Side-chain changes in a nanobody against a Brevibacillus LuxR family regulator

The starting design was a 124-residue nanobody (VHH), modelled with all three CDR loops against a largely helical patch of a LuxR family transcriptional regulator from Brevibacillus. All the interfaces here were computer-generated, and the effects on binding were predicted from them, not measured.

The target, possibly one domain of the full protein: MTENQLLDKLMNGVSEKYGLTPQESKVLAMLLQGYSIPQVAVHLEVSPYTAEKHSQTVLRKLNIMYKRELPFWLLKEMETVKGMVKL

The starting nanobody: EVQLVESGGGLVQPGGSLRLSCAASGFTFRLFAMSWVRQAPGKGLEWIGRINILGLTAYNPSLKSLVTISRDNSKNTLYLQMNSLRAEDTATYYCAKNAGALGELPGSDGLEYWGQGTTVTVSS

Structure prediction before any mutation:
Amino acid sequence: MTENQLLDKLMNGVSEKYGLTPQESKVLAMLLQGYSIPQVAVHLEVSPYTAEKHSQTVLRKLNIMYKRELPFWLLKEMETVKGMVKL
Amino acid sequence: EVQLVESGGGLVQPGGSLRLSCAASGFTFRLFAMSWVRQAPGKGLEWIGRINILGLTAYNPSLKSLVTISRDNSKNTLYLQMNSLRAEDTATYYCAKNAGALGELPGSDGLEYWGQGTTVTVSS
Repeated sequence: MTENQLLDKLMNGVSEKYGLTPQESKVLAMLLQGYSIPQVAVHLEVSPYTAEKHSQTVLRKLNIMYKRELPFWLLKEMETVKGMVKL
Repeated sequence: EVQLVESGGGLVQPGGSLRLSCAASGFTFRLFAMSWVRQAPGKGLEWIGRINILGLTAYNPSLKSLVTISRDNSKNTLYLQMNSLRAEDTATYYCAKNAGALGELPGSDGLEYWGQGTTVTVSS
């Protein structure tokens, strides 16, 4: 399985599991890549306020409080995805 | 304070192999993607590749057959294995910390902290 295929599978599963909108899924992916809120705003062509609101909504839907928790959250989600792939 | 210290550079003959190390401190190593970049004498920076927190690698297509990036989170160490070295691989090799977990920001914007580099010379 290529990296792109694994990440796509992860992101699709996360979007369904946590009820993320397509925009929120894009925001999550960008935060995981290391984008700052201003960079998210530029890439999505929205205000920094709107980008911040999307970010906070994503964190709330993932049941975490802070962006710095995202790497820990990702590692836990990947363990779940690996468990769903038959050995 | 974030510190990245590269080592393992030196003189190697064409066709030889070399493994570079990067010792990381001052941050939680396993939570960030890590990258290798090089700069040949008189040239600009050339991205080599990165490894993310899931252990997944991406490489510069022109270098993919020559390099392998790995990490050891228990030792806070990033590695670059280089094989079949050529004179054109003579460069200073830098370890860099990515801003995010996956480390695929365009350009160099996602590379927050850099080491001082280790020099590899490929010559007869």

Numbering runs sequentially along each chain and follows no antibody scheme. Binder Leu31 in CDR1 and Ile53 and Leu54 in CDR2 covered a hydrophobic surface formed by target Pro71, Phe72, Leu74, Leu75 and Met78. Target Glu3 made a salt bridge with binder Arg50, a hydrogen bond with Asn52 and a packing contact with Leu56. In CDR3, Ala101 and Leu102 hydrogen-bonded, backbone to backbone, with target Leu32. Every mutation below was made in the binder and judged against the incumbent, the best design up to that point.

The CDR3 mutation p.Leu105Gly was predicted to be neutral. Neither leucine nor glycine kept a steady contact with the target, so removing the side chain apparently cost little. The starting design remained the incumbent.

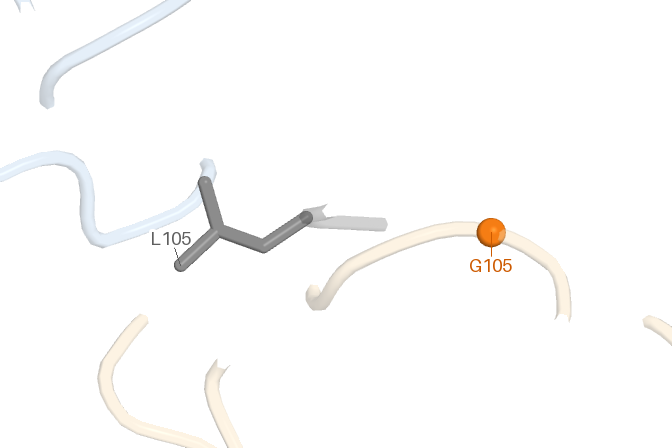
The p.Leu105Gly site, with the old binder laid onto the new pose, the old side chain gray and the new residue orange; target residues, blue in close-ups, are too distant to appear. Throughout, dashed lines are the polar contacts of just the one model drawn; the description keeps to bonds found in a majority of the models.

With p.Leu54His in CDR2, computed binding went down sharply. Leucine had rested against target Leu74 and Met78, whereas the histidine variant could not be placed with confidence. A polar ring is probably a poor partner for those greasy helix side chains.

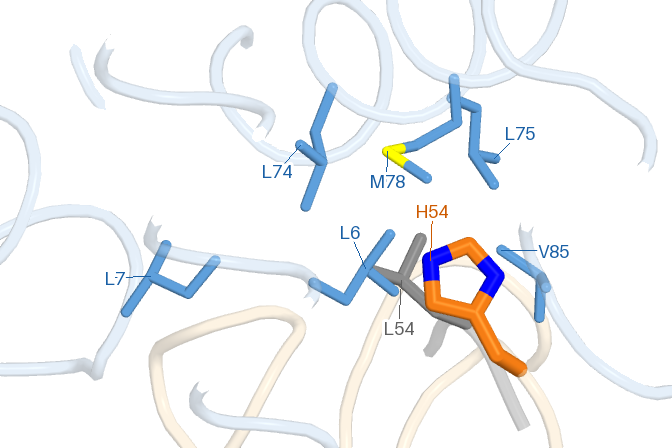
The p.Leu54His site with target Leu6, Leu74, Leu75 and Met78.

In CDR3, p.Gly100Val was predicted to be strongly deleterious. Glycine had only grazed target Leu32, Gln33 and Gly34, and no reliable pose emerged with valine. Such light contact can still matter: there may be no room for a side chain, or the loop may need backbone angles that suit glycine.

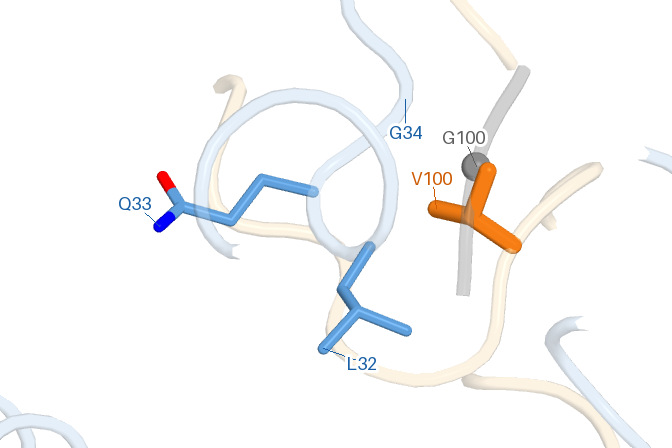
The p.Gly100Val site beside target Leu32, Gln33 and Gly34.

Next door, p.Ala101Gly was predicted to weaken binding. Alanine had bonded to the backbone of target Leu32 and leaned on Pro71; the variant's placement was uncertain. Glycine can form the same backbone bond, so the missing methyl group or added flexibility is the likelier cause.

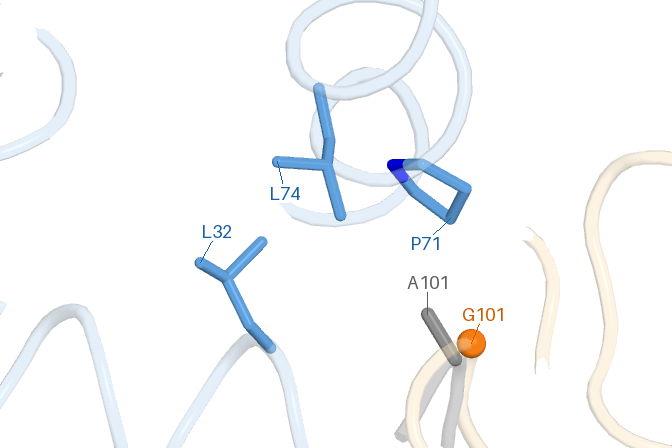
The p.Ala101Gly site with target Leu32, Pro71 and Leu74.

In CDR2, p.Arg50His was predicted to strengthen binding, and this variant became the incumbent. Arginine's salt bridge to target Glu3 gave way to a hydrogen bond from histidine. That exchange alone does not explain a gain, although a shorter, less flexible side chain may meet the carboxylate at a lower cost in conformational freedom.

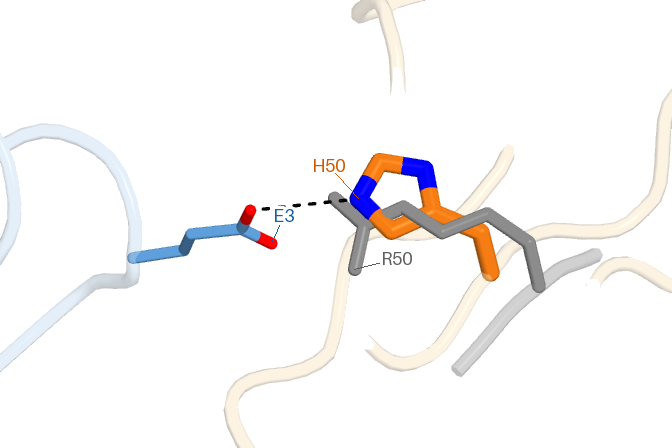
The p.Arg50His site with target Glu3.

On the new His50 background, p.Ala99His lowered computed binding. This CDR3 alanine had sat snugly against Gly34 in a target loop, while histidine merely brushed it. A methyl group can approach exposed backbone closely, and the ring presumably could not take the same position.

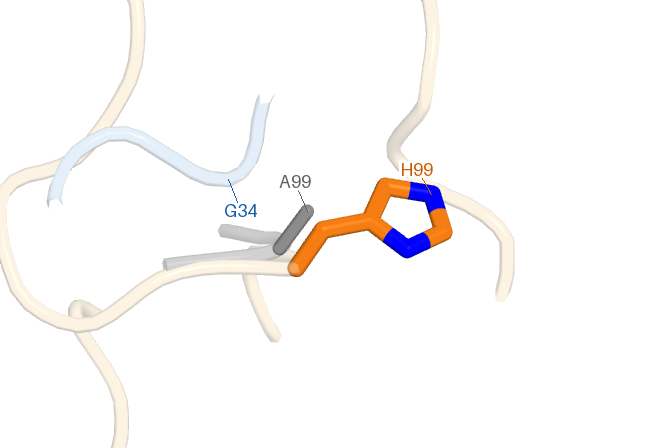
The p.Ala99His site with target Gly34.

The CDR2 mutation p.Leu54Ser was predicted to weaken binding greatly. In place of leucine's packing against target Leu74 and Met78, there was no trustworthy arrangement to inspect. Since a small polar residue and a larger one had both fared badly, hydrophobic bulk looked like the requirement here.

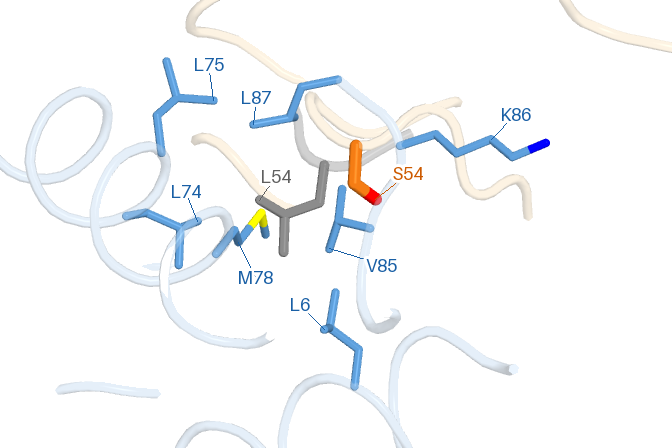
The p.Leu54Ser site with target Leu6, Leu74, Leu75 and Met78.

Computed binding fell steeply with p.Gly100Leu. As with valine, glycine's light touch on target Leu32 through Gly34 was replaced by a complex that could not be modelled confidently. Leucine lacks valine's beta branching, which suggests a broader problem with adding bulk or losing glycine's backbone freedom.

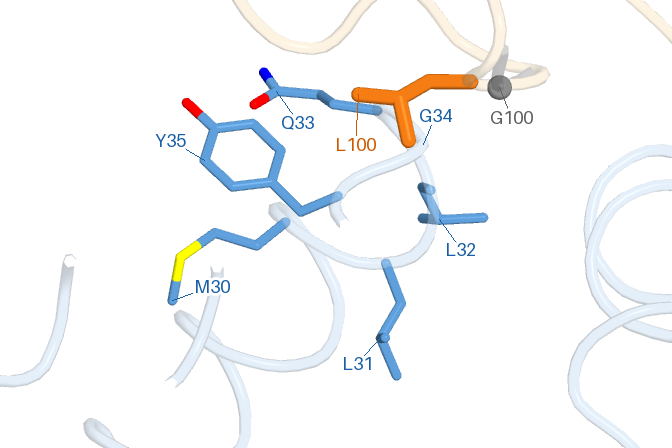
The p.Gly100Leu variant laid onto the earlier design's pose, with target Met30 through Tyr35.

Back in CDR3, p.Leu105Arg was predicted to be beneficial and was carried forward with His50. In the incumbent, leucine had skimmed target Glu3 and Asn4, but arginine held no consistent contact in this comparison. A positive charge near Glu3 might help, though the contacts here did not account for the improvement.

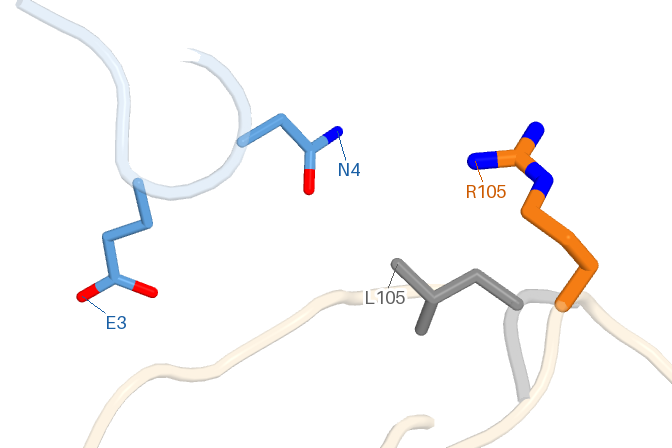
The p.Leu105Arg site with target Glu3 and Asn4.

The variant carrying p.Ala101Val showed a large drop in computed binding. Valine preserved the backbone bond to target Leu32 and the Pro71 contact, and added packing against Leu32 and Leu74. Binder Asn52 also regained its hydrogen bond to target Glu3, but binder Leu102 lost target Leu74. Valine may have crowded its neighbour off that surface. Together with the glycine result, this pointed to an alanine-sized space.

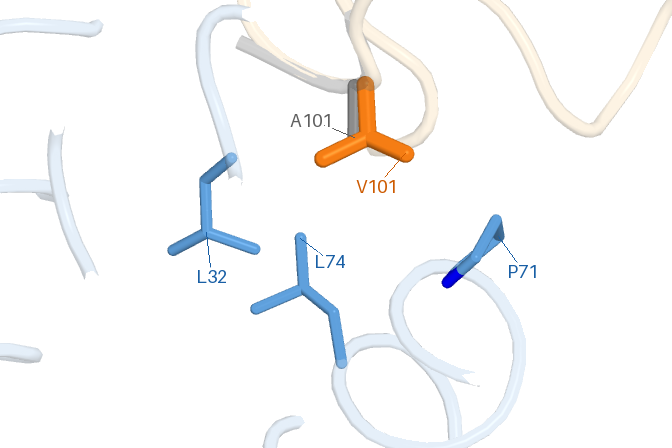
The p.Ala101Val site with target Leu32, Pro71 and Leu74.

Further along CDR3, p.Gly110Lys left computed binding essentially unchanged and was not kept. Glycine had no regular partner, whereas lysine reached target Tyr35 and Gln39, and binder Asn52 gained a hydrogen bond and packing with target Glu3. The cost of ordering a long side chain may have offset these additions.

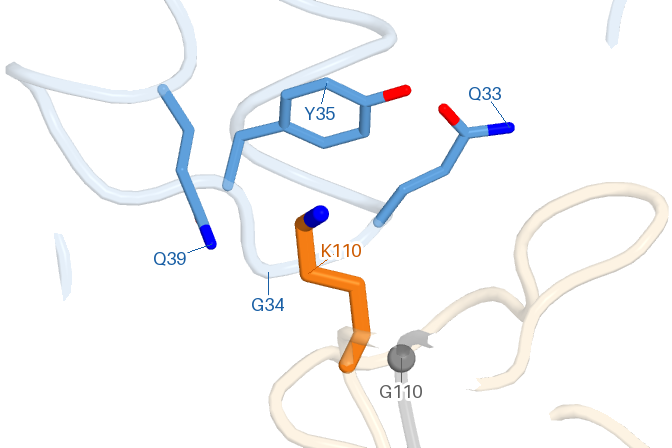
The p.Gly110Lys site with target Gln33, Gly34, Tyr35 and Gln39.

With p.Glu104His, computed binding went up, giving an incumbent with His50, His104 and Arg105. Both glutamate and histidine lay against target Tyr35 from this CDR3 position. Elsewhere, binder Asn52 picked up a hydrogen bond and packing with target Glu3, and binder Leu54 reached target Leu6. A ring may suit tyrosine better than a carboxylate does, but the benefit could also have come from CDR2 settling differently.

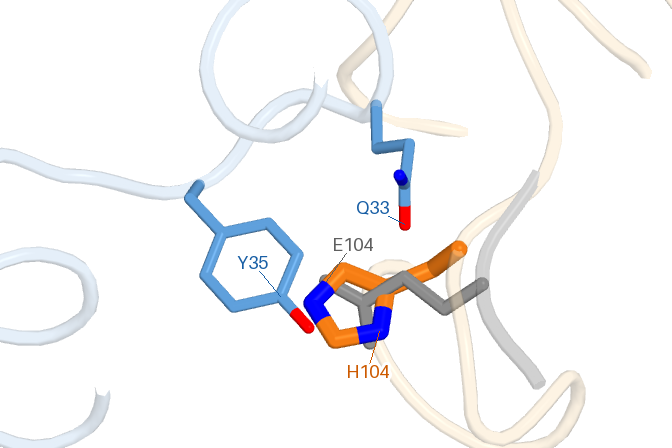
The p.Glu104His site with target Gln33 and Tyr35.

Tried again on this background, p.Gly110Lys was predicted to be deleterious. Glycine still had no steady contact, and lysine now made only a glancing one with target Gln39. Binder His104 gained packing against target Gln33, but binder Leu54 and Leu56 lost target Leu6 and Met1, respectively. A backbone hydrogen bond that binder Arg105 by then made to target Tyr35 also disappeared. The effect of a mutation evidently can depend on the rest of its loop.

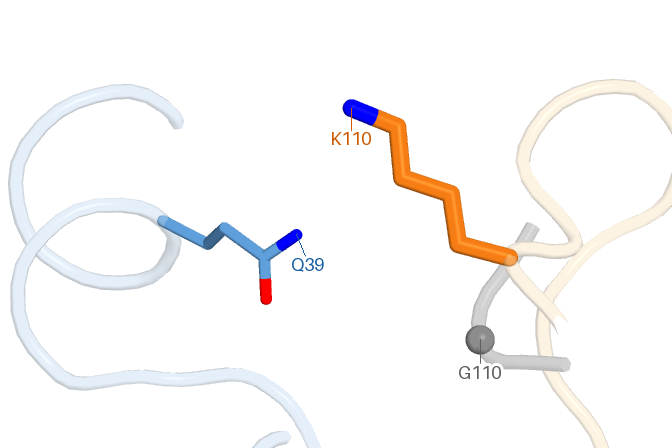
The p.Gly110Lys site with target Gln39.

In CDR2, p.Asn52Tyr was predicted to weaken binding severely. Asparagine had both hydrogen-bonded to and nestled against target Glu3, while tyrosine found no lasting partner. Binder His50 lost its own bond to Glu3, and binder Ile53 and Leu54 lost target Pro71 and Leu6, respectively. The large ring probably disturbed the seating of the whole loop.

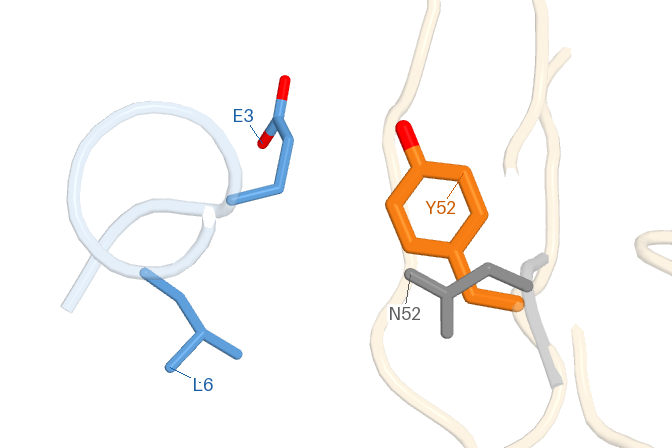
The p.Asn52Tyr site with target Glu3 and Leu6.

The CDR3 mutation p.Ser108Thr made no appreciable difference to computed binding and was not adopted. Neither residue engaged the target steadily, so the extra methyl group seemingly had little to help or hinder.

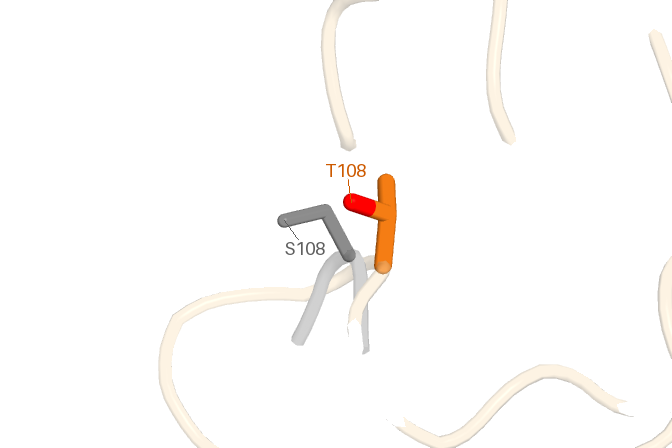
The p.Ser108Thr site, with no target residue near enough to draw.

For p.Leu102Ile, the prediction was neutral, and leucine stayed. Isoleucine retained the backbone bond to target Leu32 and the packing against Leu7, Leu32 and Gln33, but no longer reached Leu74. That contact therefore seemed dispensable here, which cautions against blaming its loss alone for the p.Ala101Val result.

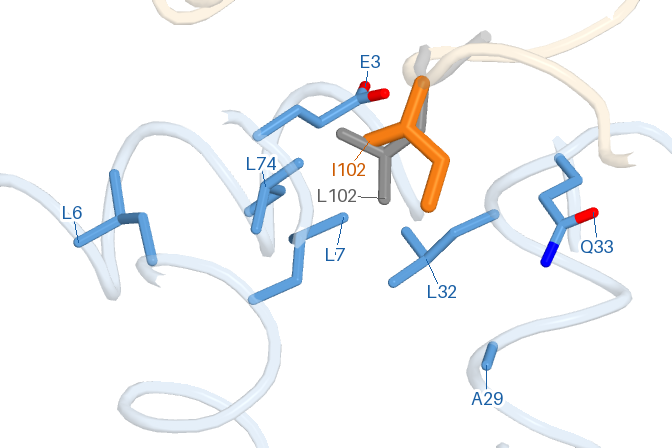
The p.Leu102Ile site with target Leu7, Leu32, Gln33 and Leu74.

The CDR2 mutation p.Asn52Glu sent computed binding far down. Asparagine's hydrogen bond and packing with target Glu3 vanished, and glutamate formed nothing stable instead. Binder Leu54 and Leu56 came away from target Leu6 and Met1, and binder Gly103 lost its backbone bond to Glu3. Repulsion between carboxylates is a plausible cause, and the tyrosine result suggests that extra length could also matter.

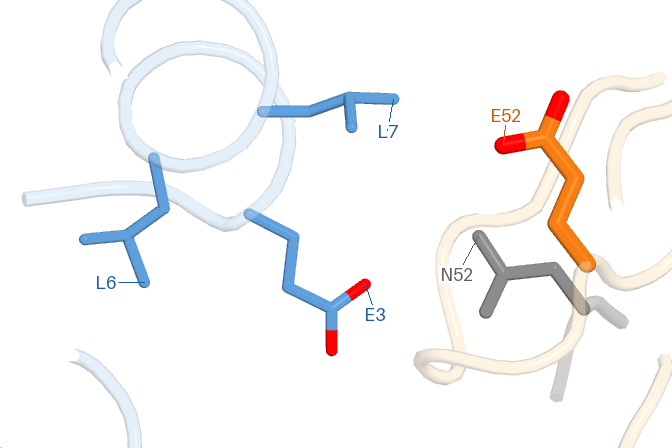
The p.Asn52Glu site with target Glu3, Leu6 and Leu7.

Nearby, p.His50Asn was predicted to weaken binding. Histidine's hydrogen bond to target Glu3 was lost without a replacement, as was that of binder Asn52. Binder His104 gained packing with target Gln33 and a hydrogen bond to its backbone, while binder Arg105 lost its backbone bond to target Tyr35. Asparagine was probably too short to span a gap that arginine and histidine had both crossed.

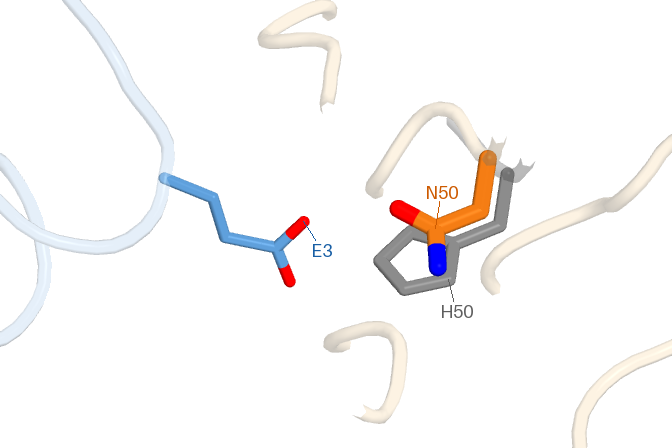
The p.His50Asn site with target Glu3.

The best design overall was p.Arg50His + p.Glu104His + p.Leu105Arg, with a confidently modelled interface and much stronger predicted binding than the start. In this complex, binder Arg105 formed a salt bridge with target Glu3, a hydrogen bond to Asn4, and backbone hydrogen bonds to Gln33 and Tyr35. None of these had been steady when arginine was first introduced.

Its sequence: EVQLVESGGGLVQPGGSLRLSCAASGFTFRLFAMSWVRQAPGKGLEWIGHINILGLTAYNPSLKSLVTISRDNSKNTLYLQMNSLRAEDTATYYCAKNAGALGHRPGSDGLEYWGQGTTVTVSS

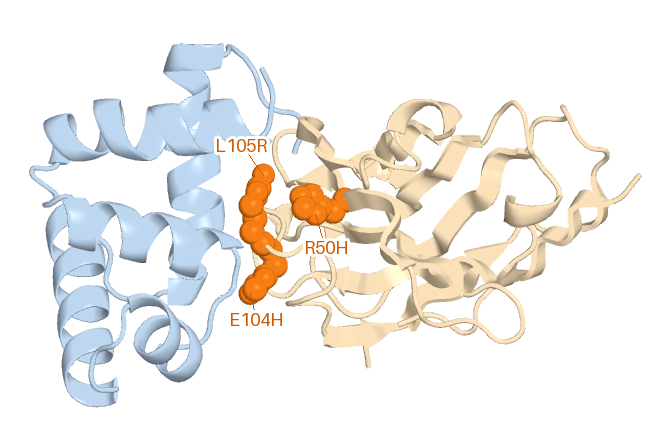
The whole final complex, with the target pale blue, the binder pale orange and the side chains that differ from the start as orange spheres.

Against this target, the predictions favored hydrophobic cover for the helical surface from Pro71 to Met78, supplied by binder Leu31, Ile53 and Leu54. Of these, only Leu54 was varied, and it tolerated neither polar replacement. Around target Glu3, they favored hydrogen-bond donors of suitable reach, binder His50 and Asn52, along with the positive charge of Arg105. Along target Leu32 to Tyr35, they favored a close-fitting CDR3, with small residues at Ala99, Gly100 and Ala101, leucine or isoleucine at 102, and histidine over glutamate at 104. The binder changes to avoid, by these predictions, were polar residues at 54, a bulky or acidic residue at 52, shortening His50, enlarging any of positions 99 to 101, trimming Ala101 to glycine, and lysine at 110 alongside His104.